# Shaping a nanobody interface with deoxynucleotide monophosphate kinase

Target, deoxynucleotide monophosphate kinase: MKQILIGLSGRARTGKTTAANHLANVHGLQAYAFADPLRDGLMQIFNLSPCDFDDARKEQPIDWLGRSPRELMQSLGTEWGRDMVHPELWLLLAEQNLEFLAQAYDTATGFVISDLRFENEADFVRKRGGIVLHILRSDAAEVNPHVSESGIGIQDNDLVLHNNGSLDDLFDQIDEHFTALTARSRINAA

Starting nanobody: EVQLVESGGGLVQAGGSLRLFCAASGFTSDNFISAWLRQAPGKRREWVATIRYGGRTYYADSVKDRFTISRDNAKNTVSLQMNSLKPEDTAIYFCARSLFFASAIHTGTYAYWGQGTQVTVSS

Co-folded model of the target and the binder:
């Protein structure tokens, strides 16, 4: 059985978490984030909890350290991980982790990667037969039709959601695209 | 055939206590992260507590110091001791498991879910 792979692209506050949760709750996708191993490591190193990475708390300095969880993620993820260890560190980990999870969760419909930020992350999804789904706020001042609000280029097979502020409209668009993707996946797997 | 089954829910007066249990069966590994989440009427599912395979525990701010998550590997159960209960704790409580990461905001990280058990706290 072929598992579906979707990557979500968009700026902060465009509804990526809401979209990922909808895909998981309604369509049976398992969420993965390229930053998941990084967050897990930071929790262990710095005695943080999962809620320290919530939007409300991740920007706030940790009292005993004077650095925020976001600053720690930047330092460990980019300055150490990508710049010192390997430019594709988090992609290499994601390949291993997704392969393991796909075998362990063999009844899952597929995976949604909720935190695409870079072109190589979008390419990671596309190379594996997945679909990049760009979330755009339609009230943005100017929108380049070939570039998402996150800066990731929109390619021919990518899909676009327009977040107008209505959750019902957003979910309807997700459901419509998912139905089309399911039909394409069956054809390609045959 | 993996399965999670919650029990121990019910009706309780404000200030009271309840203990929830989650029995796990069919899992071939003990490297799971176990969590409790809850859903009040009309609200999104929210994270409550996590226990990692090494025993380290984490709690949402709204329940810290009142709730205790624990695990009994011999009985293959995870429990949630809930003290000083408030009406806002009223919800369906779900146990869930993940092999990798237990997010507070991305409920899609949990691959396995129980059916849920109702907790009602009367004022």
């Amino acid at each position: 059985m072929k598992q579906i792979l979707i990557g979500l692209s968009g700026r902060a506050r465009t509804g990526k978490t809401t979209a990922a949760n909808h895909l998981a709750n309604v369509h049976g996708l398992q969420a993965y984030a390229f930053a998941d191993p990084l967050r897990d490591g930071l929790m262990q190193i710095f005695n943080l909890s999962p809620c320290d990475f919530d939007d409300a708390r991740k920007e706030q300095p940790i009292d005993w350290l004077g650095r925020s969880p976001r600053e720690l993620m930047q330092s460990l993820g980019t300055e150490w991980g990508r710049d010192m260890v390997h430019p594709e560190l988090w992609l290499l980990l994601a390949e291993q982790n997704l392969e393991f999870l796909a075998q362990a969760y063999d009844t899952a419909t597929g995976f949604v990667i909720s935190d695409l930020r870079f072109e190589n992350e979008a390419d990671f999804v596309r190379k594996r037969g997945g679909i990049v789904l760009h979330i755009l706020r339609s009230d943005a001042a100017e929108v380049n039709p070939h570039v998402s609000e996150s800066g990731i280029g929109i390619q021919d097979n990518d899909l676009v959601l327009h977040n107008n502020g209505s959750l019902d409209d957003l979910f309807d668009q997700i459901d419509e695209h998912f139905t089309a993707l399911t039909a394409r996946s069956r054809i390609n797997a045959a | 055939e993996v399965q999670l089954v919650e029990s121990g829910g019910g009706l309780v007066q404000a200030g009271g206590s309840l203990r929830l249990f989650c029995a796990a069966s069919g899992f071939t590994s003990d490297n799971f992260i176990s969590a409790w989440l809850r859903q009040a009427p009309g609200k999104r599912r929210e994270w409550v507590a996590t226990i990692r395979y090494g025993g380290r525990t984490y709690y949402a701010d709204s329940v810290k110091d009142r709730f205790t998550i624990s695990r009994d590997n011999a009985k293959n159960t995870v429990s949630l001791q809930m003290n000083s209960l408030k009406p806002e704790d009223t919800a369906i409580y779900f146990c869930a498991r993940s092999l990798f990461f237990a997010s507070a905001i991305h409920t899609g990280t949990y691959a396995y879910w129980g059916q849920g058990t109702q907790v009602t706290v009367s004022s």

The site includes a mixed acidic and nonpolar stretch of the target, from Asp36 to Asp54, and a largely hydrophobic patch formed by target Phe100, Leu101, Ala104 and Tyr105. The binder's CDR3 loop reaches both, while CDR2 lies along the first. Residues are numbered sequentially along each chain, without an antibody numbering scheme.

All structures and binding effects here are computed predictions, not experimental findings. Each variant is built on and compared with the reference, meaning the best design so far.

## CDR2 and the middle of CDR3

The Y58M variant is predicted to be a weaker binder than the reference. In CDR2, Tyr58 rests against target Met43, Leu48, Ser49 and Pro50. A flat ring may cover this surface better than a flexible methionine, but the variant has no reliable modelled pose to confirm it.

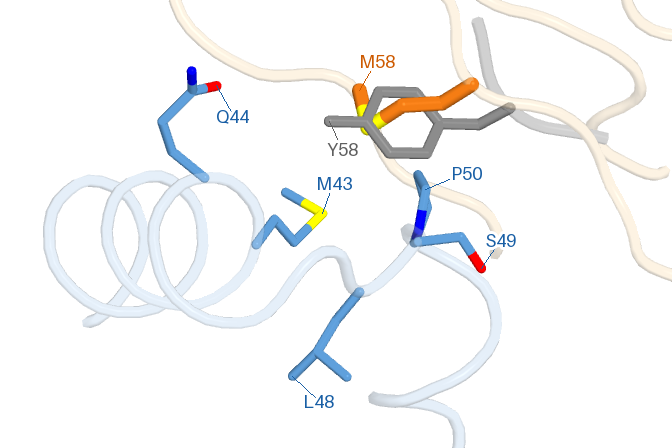
Y58M, with the old side chain in gray, the new one in orange, and target residues including Met43, Ser49 and Pro50 in blue. Throughout, dashed lines are the polar contacts of just the one model drawn; some don't hold up in repeat predictions, and the text doesn't count them.

For H106W, the predicted outcome is a loss of affinity. His106 in CDR3 lies against target Thr17. The larger tryptophan may be hard to accommodate, although the variant cannot be placed with confidence.

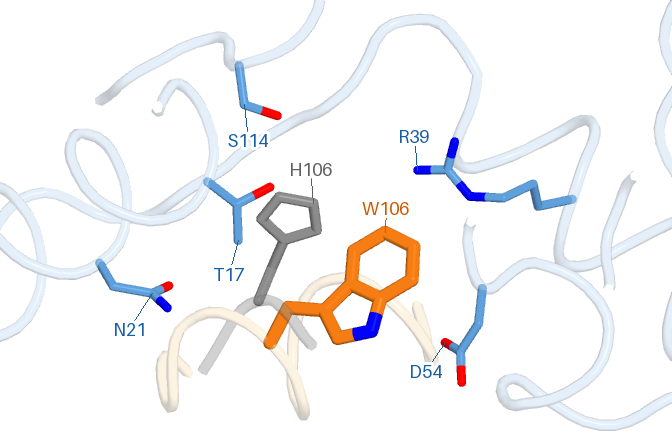
H106W beside target Thr17, Asn21, Arg39 and Asp54.

With I105Y/Y110M, affinity is expected to decrease. In the reference CDR3, Ile105 contacts target Asp54, and Tyr110 only grazes target Gln30. One edit adds a ring and the other removes one, but the resulting pose is uncertain and neither can be blamed alone.

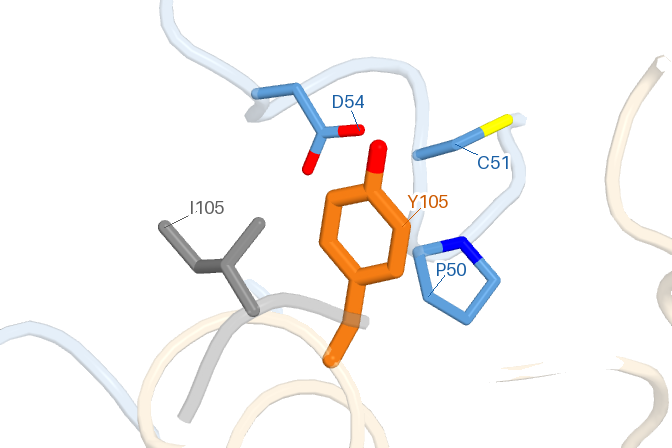
I105Y, laid onto the reference pose, near target Pro50, Cys51 and Asp54.

## The nonpolar contacts of CDR3

With L99W/A111Y in place, the target is predicted to be engaged about as well as by the reference. Binder Leu99 spans the hydrophobic patch. Tryptophan keeps the packing with target Phe100 and Leu101 and the backbone hydrogen bond to target Tyr105, but trades packing on Ala104 and Tyr105 for target Asn97.

Binder Ala111 touches target Tyr105 and bonds through its backbone to target Gln30. Tyrosine loses that bond while forming others to target Thr107 and the Ala108 backbone. The larger side chains rearrange contacts without evident benefit, and the starting design remains the reference.

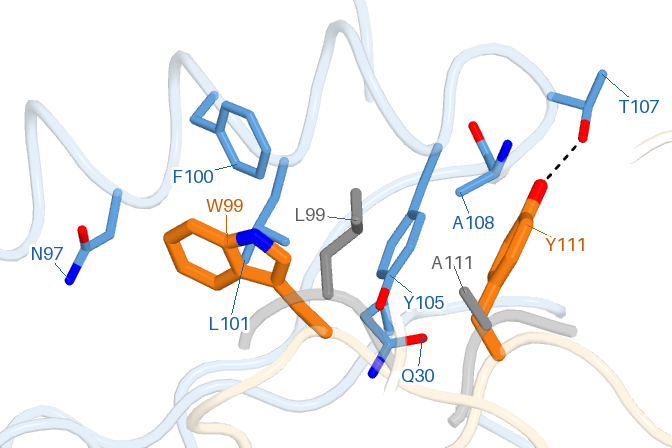
L99W/A111Y among target Gln30, Asn97, Phe100, Leu101 and Tyr105.

As for F101I, the binder ends up with better predicted binding. Phe101 lies against target Asp36, Arg39, Asp40 and Met43. Isoleucine keeps the last two contacts and adds a backbone hydrogen bond to Asp40. A smaller aliphatic group may suit these charged surroundings by letting the main chain settle closer. The gain comes despite losses elsewhere, including the salt bridge from binder Arg52 to target Asp40. F101I is carried forward.

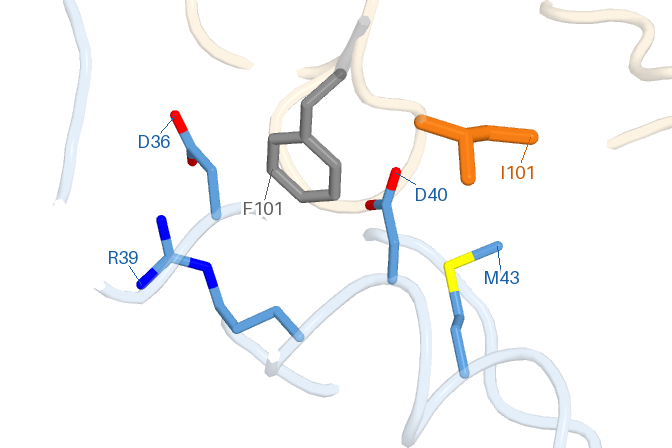
F101I beside target Asp36, Arg39, Asp40 and Met43.

## CDR2 and the base of CDR3

Modelling Y58R/Y112I suggests much poorer binding. Binder Tyr58 covers target Met43, Ser49 and Pro50, while binder Tyr112 meets target Ala104 and Tyr105 and hydrogen-bonds to the Ala104 backbone. Removing both rings plausibly weakens two separate contact areas, but no dependable pose emerges and the effects cannot be separated.

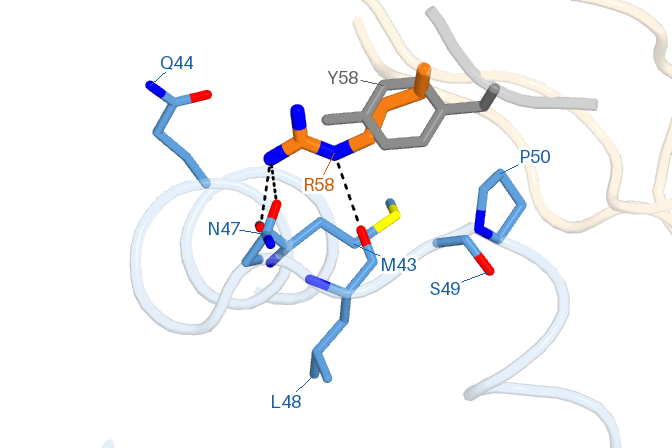
Y58R near target Met43, Gln44, Ser49 and Pro50.

The R52Y/Y112F variant is predicted to bind more strongly than the reference. Binder Arg52, by now without its salt bridge, hydrogen-bonds to target Gln44. Tyrosine instead lies against target Asp40 and Gln44 and hydrogen-bonds to Asp40, combining packing with a polar contact. Binder Phe112 stays on target Tyr105 but gives up the contacts with target Ala104. The new contacts arise at position 52, yet neither edit is tested alone. Both join the reference.

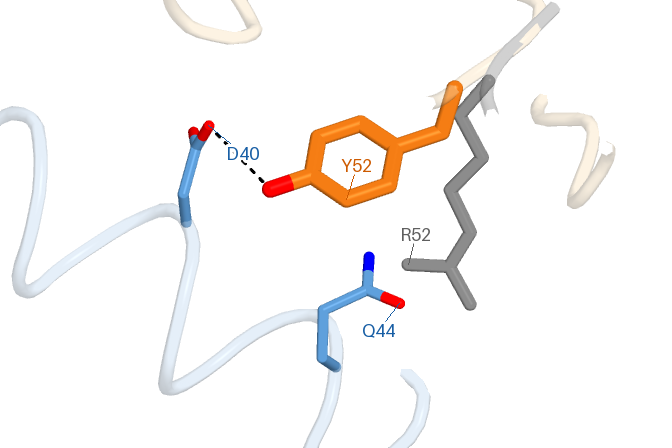
R52Y with target Asp40 and Gln44.

## The polar contacts of CDR3 and CDR2

For H106L, the prediction is a loss of affinity. Binder His106 only brushes target Thr17 and Asn21, whereas leucine settles against target Arg39, Phe53 and Asp54. Meanwhile binder Ile101 loses packing with target Asp40 and Pro50, and binder Ile105 loses its backbone bond to target Asn21. The leucine seems to gain its contacts by pulling the loop away from others.

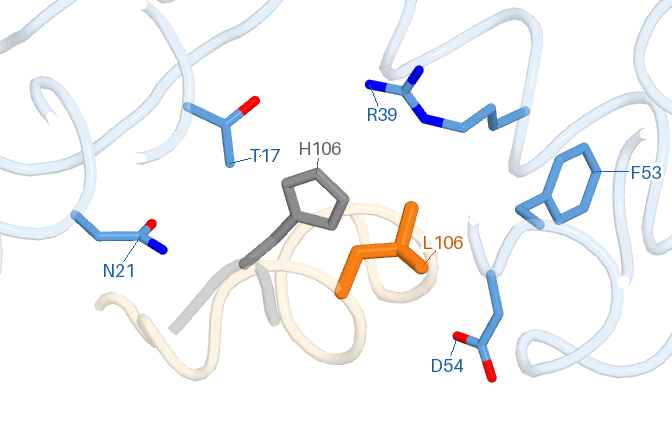
H106L among target Thr17, Asn21, Arg39, Phe53 and Asp54.

With I105N, affinity is expected to stay about the same. Either residue hydrogen-bonds to target Asn21 through its backbone, which may explain the tolerance for a polar side chain. Neighbouring binder residues gain contacts with target Thr17, Phe53 and Asp54 to no clear advantage, and the edit is not kept.

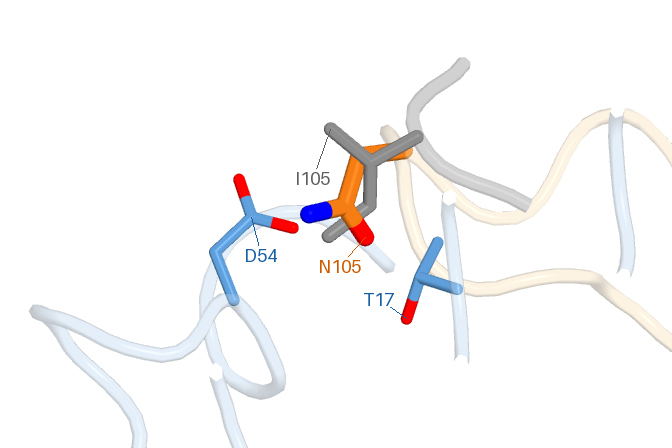
I105N with target Thr17 and Asp54.

With R56N/T107D in place, the modelled binder engages the target less well than the reference does. Arg56 in CDR2 packs against target Gln44 and bonds to both its side chain and its backbone; the shorter asparagine keeps only the side-chain bond. Thr107 in CDR3 hydrogen-bonds to target Asn21, whereas aspartate leaves it and scarcely reaches target Asn25. Binder Gly108 also loses its bond to Asn21. Either edit, or both, could be responsible.

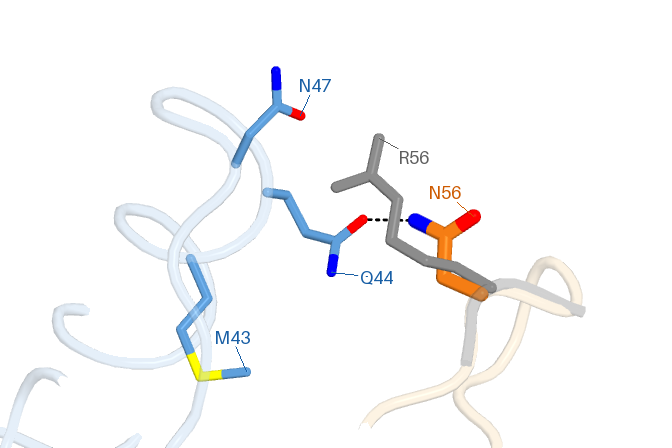
R56N beside target Met43, Gln44 and Asn47.

## CDR3 along the target strand

As for A111H, predicted binding ends up worse. Binder Ala111 makes backbone hydrogen bonds to target Gln30 and Tyr105 and rests against the latter. Histidine adds contacts with target Gln30 and Leu101 but leaves Tyr105. Bonds from binder Thr107 to target Asn21 and from binder Thr109 to target Gln30 also disappear, suggesting that the added bulk displaces this stretch of the loop.

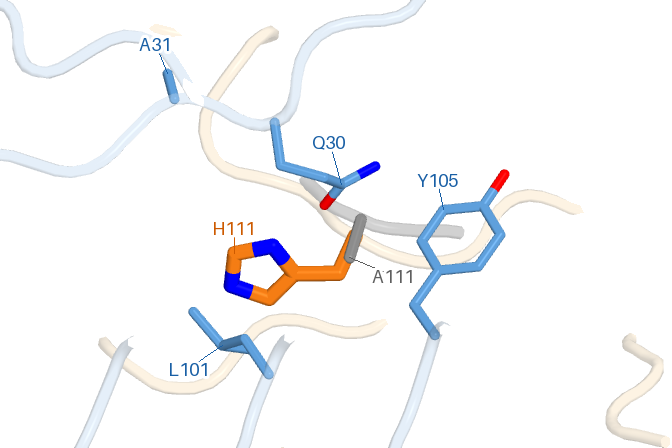
A111H among target Gln30, Ala31, Leu101 and Tyr105.

Modelling A111Q suggests poorer binding. Glutamine touches target Gln30 and Leu101 but makes neither of alanine's backbone bonds, and binder Ile105 and Thr109 lose theirs to target Asn21 and Gln30, respectively. Alanine probably helps by letting the main chain lie close. Bulk is not always costly, since tyrosine was tolerated, though only alongside L99W and with new bonds of its own.

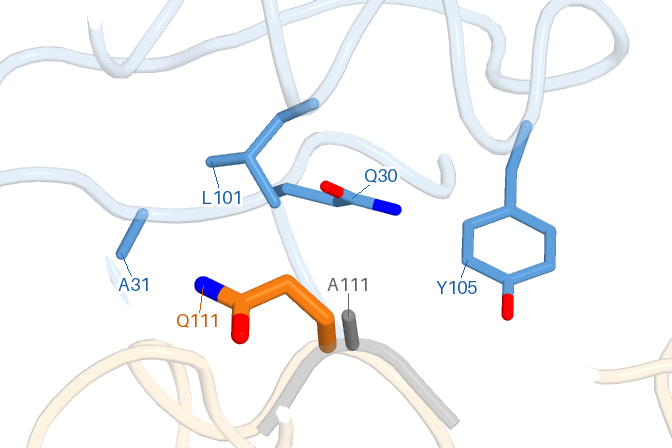
A111Q among target Gln30, Ala31, Leu101 and Tyr105.

## Around target Asn21 and Gln44

The R56T/I105S variant is predicted to bind much like the reference. Threonine gives up the hydrogen bonds of binder Arg56 and makes only glancing contact with target Gln44. Binder Ser105 keeps the backbone bond to target Asn21 and adds bonds to target Asp54. Losses in one loop may offset gains in the other, and the reference is unchanged.

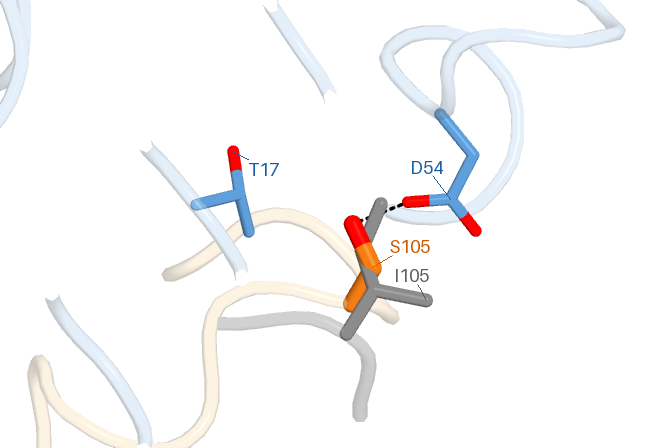
I105S with target Thr17 and Asp54.

For T107E, the predicted outcome is a gain of affinity. Binder Thr107 hydrogen-bonds to target Asn21; glutamate instead lies along that residue and hydrogen-bonds to target Asn25, one helical turn further on. Aspartate has the same charge but hardly reached Asn25, so length may matter, although that edit was paired with R56N. T107E is carried forward.

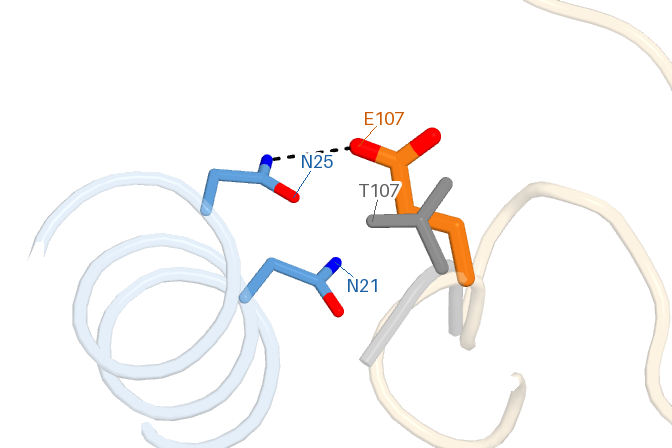
T107E beside target Asn21 and Asn25.

With Y58F, affinity is expected to fall sharply. In this reference, binder Tyr58 hydrogen-bonds to target Gln44. Phenylalanine lacks the hydroxyl and rests on target Ser49 and Pro50, while binder Arg56 shifts its bond from the backbone of target Gln44 to that of Met43. Together with the methionine and arginine variants, this suggests that the position favors tyrosine's particular shape and polar tip.

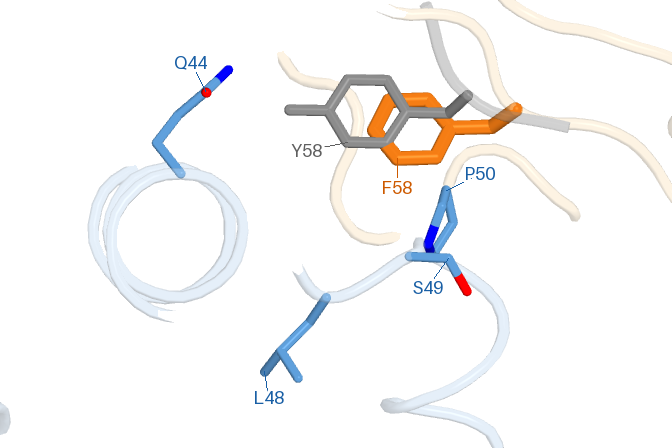
Y58F near target Gln44, Leu48, Ser49 and Pro50.

## The whole interface

The best design overall carries R52Y/F101I/T107E/Y112F. It is predicted to bind far better than the start, and its interface is modelled with confidence.

Final nanobody: EVQLVESGGGLVQAGGSLRLFCAASGFTSDNFISAWLRQAPGKRREWVATIYYGGRTYYADSVKDRFTISRDNAKNTVSLQMNSLKPEDTAIYFCARSLFIASAIHEGTYAFWGQGTQVTVSS

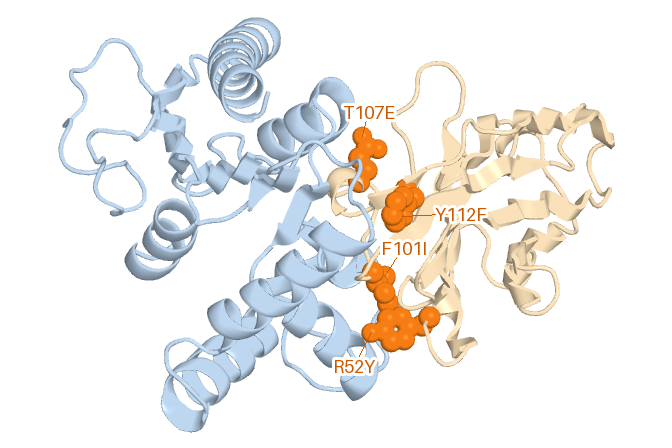
The final complex, with the target in pale blue, the binder in pale orange and the side chains that differ from the start as orange spheres.

The predictions favor a binder that covers the target's hydrophobic patch with nonpolar side chains, here Phe32, Leu99 and Phe112. Along the target helix bearing Asp40, they favor aliphatic Ile101 over phenylalanine, with binder Phe100 and Tyr52 alongside, although Tyr52 is supported only jointly with Phe112. Polar groups need sufficient reach: binder Glu107 extends to target Asn25, while binder Arg56 and especially Tyr58 hold target Gln44.

Binder position 105 is more permissive, accepting asparagine and, in a paired edit, serine. The models disfavor replacing binder Tyr58, putting leucine or tryptophan in place of His106, and enlarging Ala111 to histidine or glutamine. Above all, they warn against buying new side-chain contacts at the cost of the CDR3 backbone's broader hold on target Asn21 and Gln30.